Editing an antibody Fv against a Bacteroidota sorting domain, one variant at a time

The target is the secretion system C-terminal sorting domain-containing protein from Bacteroidota, and the binder is an antibody Fv with a heavy chain (HC) and a light chain (LC).

Target sequence: MKQAIILSFLTLLLYVNVQAQDATNAVKVFPNPATNVVNIIGLLNTSTAQITIRDINGNQVLHHQWRIKNNALNIPISNLKKGIYLISIRSDLQTIQRKFYKQ

Starting binder, each chain numbered sequentially from its first residue: VH: QVQLVQSGAEVKKPGASVKVSCKASGYTFTDRNIHWVRQAPGQGLEWMGRIAPEDGDTKYAPRLQDRVTMTRDTSTSTVYMELSSLRSEDTAVYYCASMKLPTDYWGQGTTVTVSS VL: DVVMTQSPLSLPVTLGQPASISCKSSQSLLDSYGNIVLNWFQQRPGQSPRRLIYQASSRAPGVPDRFSGSGSGTDFTLKISRVEAEDVGVYYCLQLSEDLTLFGQGTRLEIK

Every structure here, and every gain, loss or tie in binding, is a computed estimate and not a laboratory measurement.

The first variant carries a single mutation in the third heavy-chain loop, HC L101H. If the starting binder is edited this way, it is predicted to bind the target less strongly. In the reference, the backbone of HC L101 hydrogen-bonds with target R90 and S91, while the residue packs along D92, L93, Q94 and T95. The model gives no trustworthy position for H101, so its new contacts can't be described. A likely reason for the loss is that histidine is more polar than leucine and suits a neighbor like target L93 less well. The starting design stays as the reference.

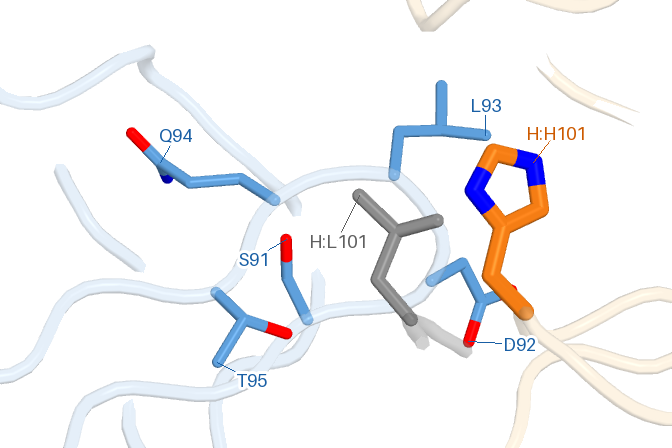
Close-up of HC L101H with target residues S91, D92, L93, Q94 and T95 in blue, the old side chain in gray and the new one in orange. These views use one predicted model apiece and draw its polar contacts as dashes; some don't hold up in repeat predictions, and the text doesn't count them.

Next comes a variant with HC R50L, HC P102R and LC E98Y together. It is predicted to bind more weakly than the reference. Before the change, HC R50 only grazes target S47, HC P102 lies at the edge of R90, and LC E98 packs against T46. The complex is again modelled too uncertainly to say where the new side chains go. One plausible problem is P102R, which puts a positive charge near the positive charge of target R90. With the mutations made together, the blame can't be divided, and the reference is unchanged.

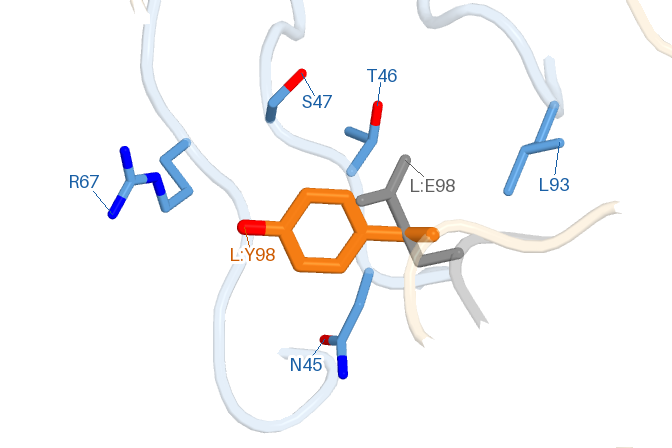
Close-up of LC E98Y with target residues N45, T46, S47, R67 and L93.

The binder is now changed by HC N33S, HC D57W and LC G34Y. What follows for predicted binding is impairment. HC N33 is well connected in the reference, with hydrogen bonds to target S47, T48 and D92. HC D57 has slight contact with S47 and R67, and LC G34 has no lasting contact with the target. No reliable pose emerges for the variant, so the fate of those bonds is unknown. Serine is shorter than asparagine and may not reach the same partners, though the other mutations could be equally responsible. The starting design remains the reference.

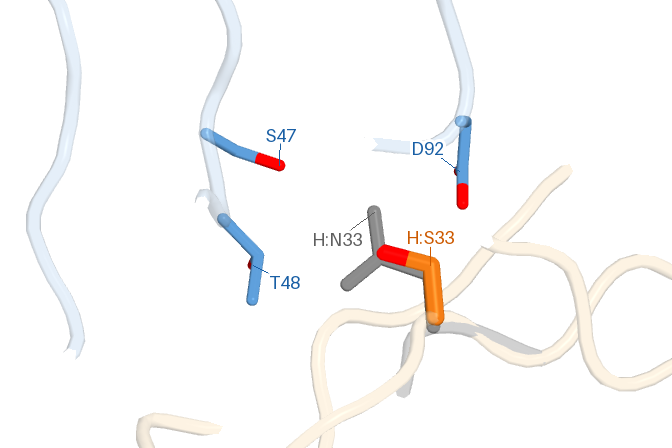
Close-up of HC N33S, with the variant laid onto the earlier design's pose and target residues S47, T48 and D92 drawn.

A single light-chain mutation follows, LC L96A. Relative to the reference, it makes the predicted interaction with the target stronger. LC L96 packs on target D92, whereas A96 has only a light contact with L93. Nearby, HC N33 now packs on D92 but gives up its hydrogen bond to S47, and LC E98 packs on N45. The gain may come from removing a greasy side chain from beside a charged aspartate, where it is poorly matched. This variant becomes the reference.

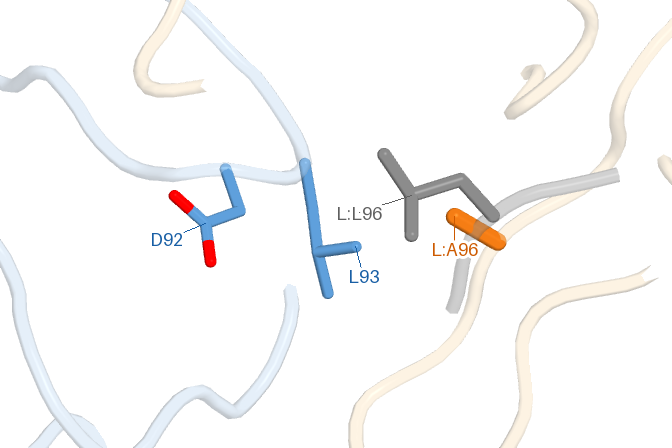
Close-up of LC L96A with target residues D92 and L93.

Two heavy-chain mutations come next, HC D31E and HC K100M. Against the reference, the predicted result is much better binding. HC D31 had only brushed target T48 and Q65; E31 packs on Q50, and its backbone hydrogen-bonds there too. HC K100 had hydrogen-bonded to Q50 and packed on R90 and S91, with its backbone bonded to D92. M100 packs on Q50, R90 and S91, and its backbone bonds to R90 instead. HC N33 regains its hydrogen bond to S47, and LC Y33 gains one to N71. Replacing lysine removes a positive charge from beside target R90, which probably helps, but the pair was made together and the credit is shared. Both mutations are carried forward.

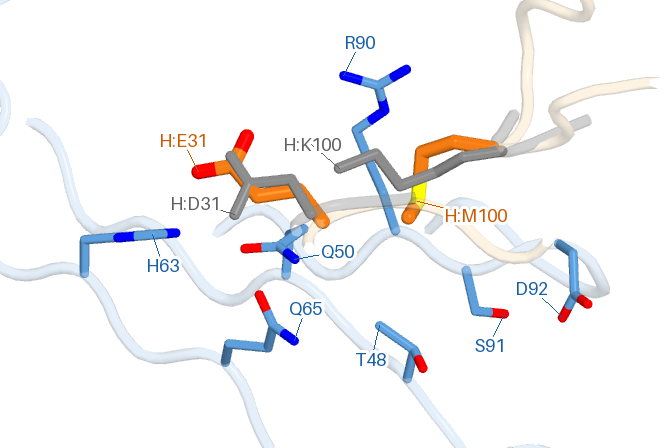
Close-up of HC K100M and HC D31E with target residues T48, Q50, H63, Q65, R90, S91 and D92.

In the second heavy-chain loop, HC E54K is tried alone. The calculations indicate that it is neutral toward complex formation with the target. In the current reference, E54 makes only slight contact with target Q65, and K54 does the same. Swapping a negative charge for a positive one probably matters little here because glutamine is uncharged. The reference keeps E54.

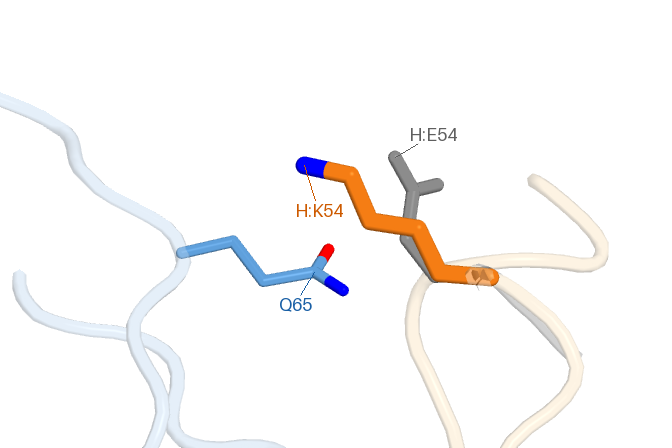
Close-up of HC E54K with target residue Q65.

The next variant combines HC A52M and LC N35Q. If the reference is edited this way, it is expected to bind far less strongly. M52 packs on target S47, where A52 had only skimmed S47 and T48. Q35 keeps what N35 had: a side-chain hydrogen bond to the backbone of G42, another hydrogen bond to Q94, and packing on L44. The one listed loss is the hydrogen bond from LC Y33 to N71, which seems too little to explain so large a drop. Both new side chains are longer, so crowding is possible, but the contacts don't show it. The reference stands.

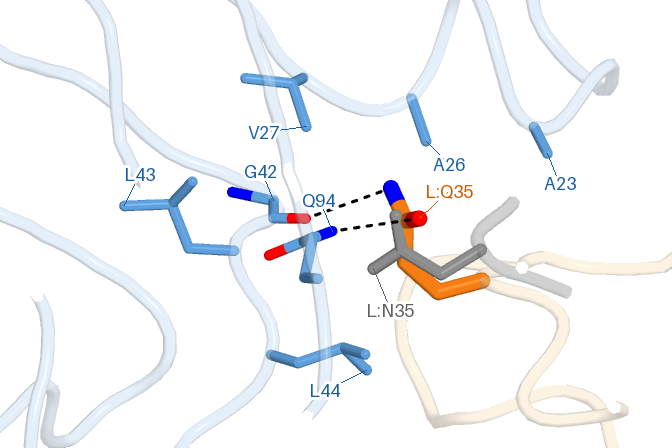
Close-up of LC N35Q with target residues A23, A26, V27, G42, L43, L44 and Q94.

Two light-chain mutations are evaluated next, LC G34I and LC Y54F. This binder is predicted to bind much more weakly than the reference. G34 had touched target T24 and A26 lightly, and I34 has no steady contact. F54 still packs on T95, just as Y54 did. The wider damage is next door: LC N35 loses its hydrogen bonds to Q94 and the backbone of G42, and LC V37 no longer packs on L44. The bulk of isoleucine, where glycine had no side chain, may be what disturbs these neighbors. The reference is kept.

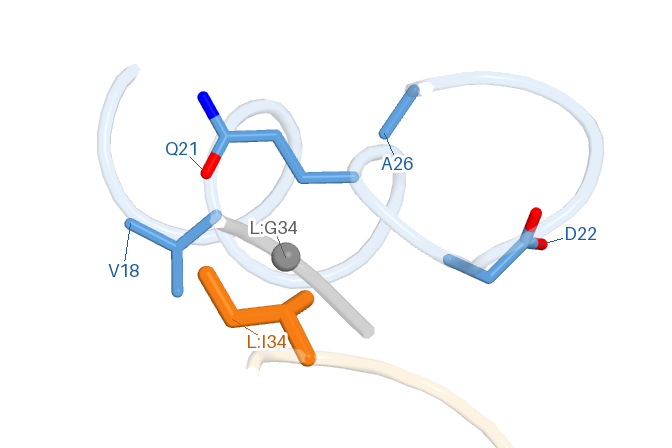
Close-up of LC G34I with target residues V18, Q21, D22 and A26.

LC Y54 is then changed by itself, to arginine: LC Y54R. What follows for predicted binding is no net effect. R54 packs on target T95 as the tyrosine did, although LC Q55 loses its hydrogen bond to the backbone of T95. The packing that survives may offset that loss, and it suggests an aromatic ring isn't essential here. The reference retains Y54.

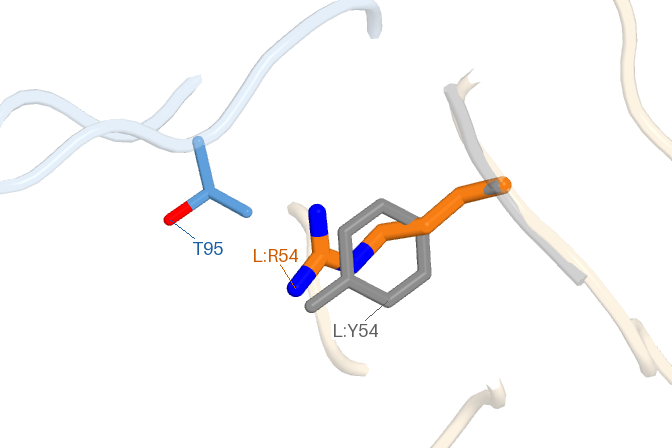
Close-up of LC Y54R with target residue T95.

Three heavy-chain mutations arrive together: HC A52T, HC E54K and HC T103D. Relative to the reference, they make the predicted interaction stronger. T52 hydrogen-bonds to target S47 and packs on T48, where A52 had only light contact. K54 now packs on Q65. At position 103, a hydrogen bond to R90 becomes a salt bridge. HC N33 loses its hydrogen bond to T48. The aspartate's negative charge facing R90 is a likely contributor, but the three aren't separated; E54K alone was neutral in the earlier background. All three join the reference.

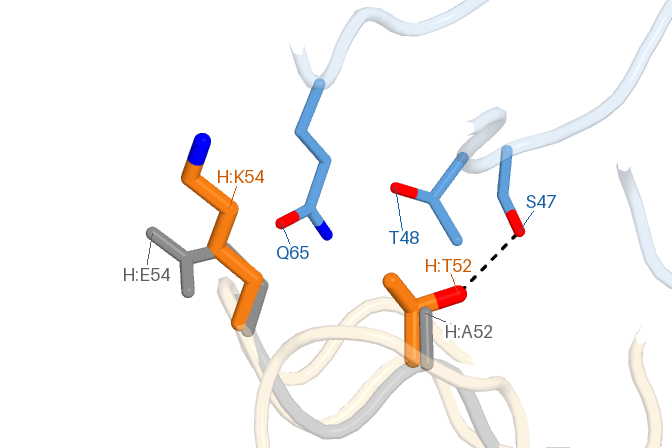
Close-up of HC A52T and HC E54K with target residues S47, T48 and Q65.

The reference is next altered by HC R50G, HC P102G and LC Y33D. The prediction is far weaker binding. HC R50 had hydrogen-bonded to target S47, and G50 has no lasting contact. G102 still brushes R90 but no longer T95. D33 packs on G42 but not on N71, which Y33 had also covered. Elsewhere, HC E31 stops packing on Q50, T52 on T48 and K54 on Q65, while HC N33 hydrogen-bonds to T48 and L101 packs on D92. Smaller side chains probably leave parts of the target uncovered, though no single mutation can be blamed. The reference doesn't change.

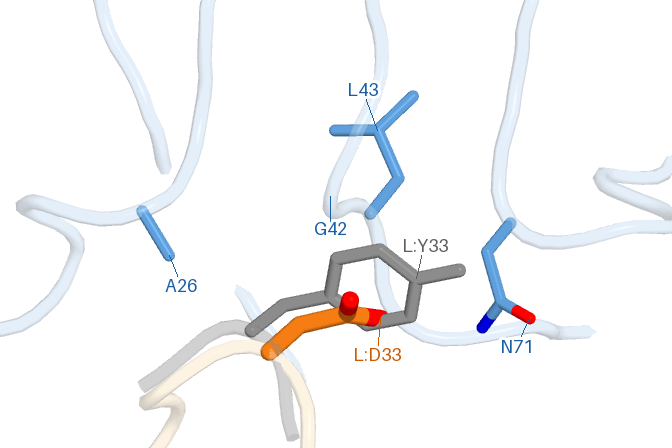
Close-up of LC Y33D with target residues A26, G42, L43 and N71.

HC D55R and LC A96F form the next variant. The calculations indicate that the pair strongly disfavors complex formation. HC D55 holds a salt bridge with target R67. R55 instead sits near R67 with the same charge, while its side chain hydrogen-bonds to the backbone of S47. F96 packs on D92 and L93, and HC L101 gains packing on D92, yet K54 loses its packing on Q65. Swapping attraction for repulsion at R67 is the likeliest problem, although the bulky F96 may share the blame. Neither mutation is kept.

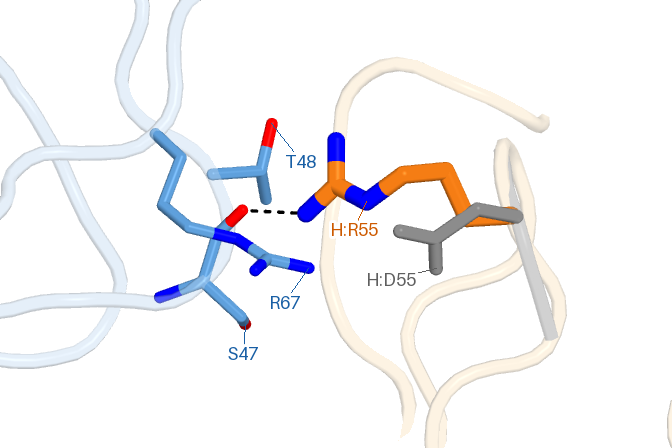
Close-up of HC D55R, with the old binder laid onto the new pose and target residues S47, T48 and R67 drawn.

The following variant has HC E31D, HC M100K and HC D103T, which restore the starting residues at these positions. It is predicted to bind far more weakly than the reference. At stake are the contacts of E31 with target Q50, the packing of M100 on Q50, R90 and S91, and the salt bridge between D103 and R90. The modelled pose is too unsure to show what replaces them. A plausible reason is charge: lysine returns a positive charge near R90 just as the negative aspartate leaves. The reference is unchanged.

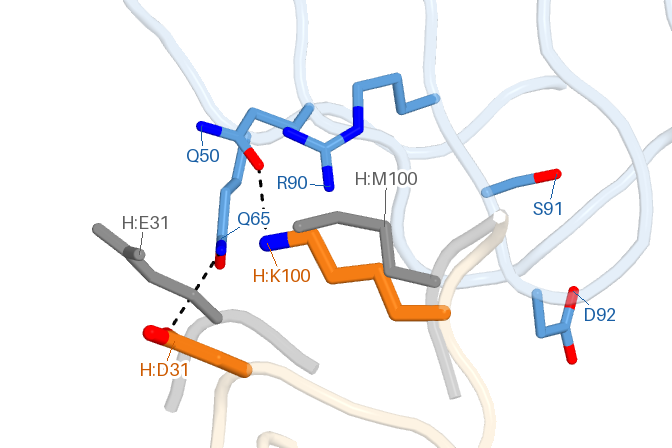
Close-up of HC M100K and HC E31D with target residues Q50, Q65, R90, S91 and D92.

HC K54E is now tested alone in the current reference. If the binder is edited this way, it is predicted to bind just as strongly. K54 packs on target Q65, while E54 hydrogen-bonds to it. An uncharged polar partner such as glutamine can plausibly accommodate either side chain. K54 stays.

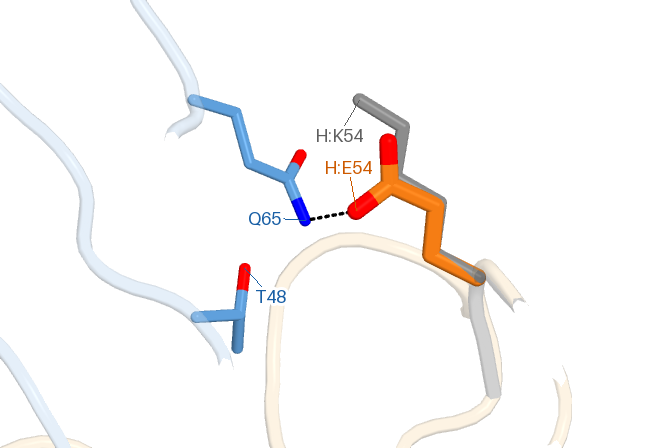
Close-up of HC K54E, with the old binder laid onto the new pose and target residues T48 and Q65 drawn.

Another variant joins HC L101N with LC D31P and LC Y33R. Its predicted binding is far weaker than the reference's. N101 keeps the backbone hydrogen bonds to target R90 and S91, packs on D92, L93 and Q94, and adds a side-chain bond to the backbone of L93, but it no longer packs on T95. P31 drops a slight contact with L44, and R33 loses the packing of Y33 on G42 and N71. LC N35 trades its bond to the G42 backbone for one to N71. LC E98 packs on T46 and forms a salt bridge with R67, while HC D57 loses its own salt bridge there and K54 leaves Q65. Losing the broad aromatic tyrosine probably hurts, but the shares can't be separated. The reference holds.

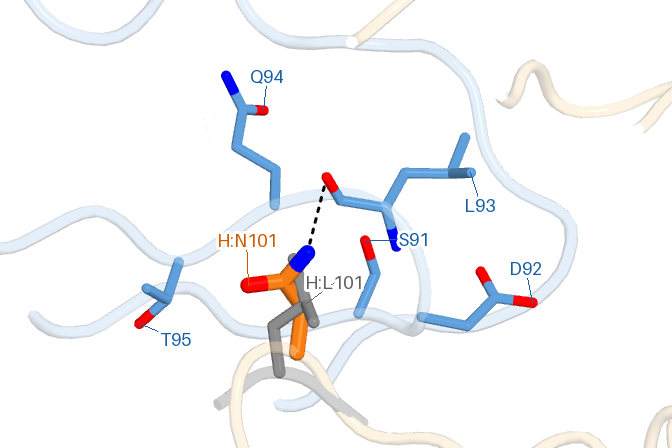
Close-up of HC L101N with target residues S91, D92, L93, Q94 and T95.

That was the last variant. The best design overall is the one that took on HC A52T, E54K and T103D, on top of LC L96A and HC D31E and K100M. It is predicted to bind far more strongly than the starting binder.

Best design, HC and LC: VH: QVQLVQSGAEVKKPGASVKVSCKASGYTFTERNIHWVRQAPGQGLEWMGRITPKDGDTKYAPRLQDRVTMTRDTSTSTVYMELSSLRSEDTAVYYCASMMLPDDYWGQGTTVTVSS VL: DVVMTQSPLSLPVTLGQPASISCKSSQSLLDSYGNIVLNWFQQRPGQSPRRLIYQASSRAPGVPDRFSGSGSGTDFTLKISRVEAEDVGVYYCLQASEDLTLFGQGTRLEIK

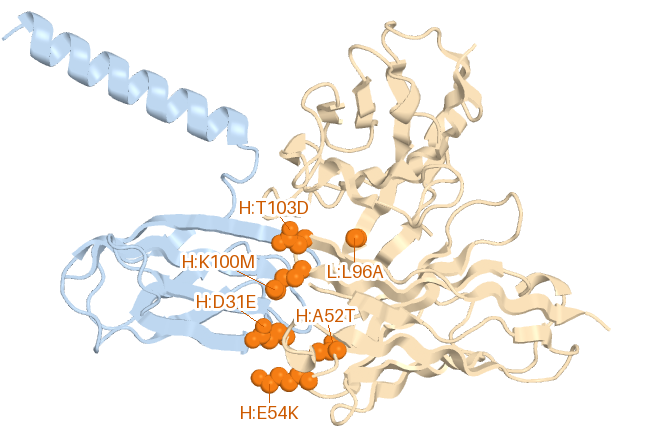
The whole final complex, with the target in pale blue, the binder in pale orange and the side chains that differ from the start shown as orange spheres.

What does this target want from a binder? The predictions favor a heavy chain that matches the target's charges. Position 55 calls for an acid to pair with target R67, and position 103 seems to benefit from one facing R90. Position 100, also beside R90, does better with an uncharged, flexible side chain such as methionine than with lysine, though it was always changed in company. Glutamate at 31 and threonine at 52 belong to the improved combinations, but neither was proven alone.

Leucine at HC 101 is the choice to keep: histidine alone weakened predicted binding, and asparagine appeared in a much weaker combination. Asparagine at HC 33 is well connected to S47 and D92, and its one replacement, within a group, fared worse.

On the light chain, the predictions favor a small residue at 96, where alanine alone improved on leucine. They also favor keeping glycine at 34, tyrosine at 33 and asparagine at 35, with the caution that these were only tested in combinations. HC 54 is tolerant, accepting glutamate or lysine against Q65, and LC 54 accepts arginine in place of tyrosine. The main things to avoid are new positive charges near R67 or R90 and added bulk at LC 34 or LC 96.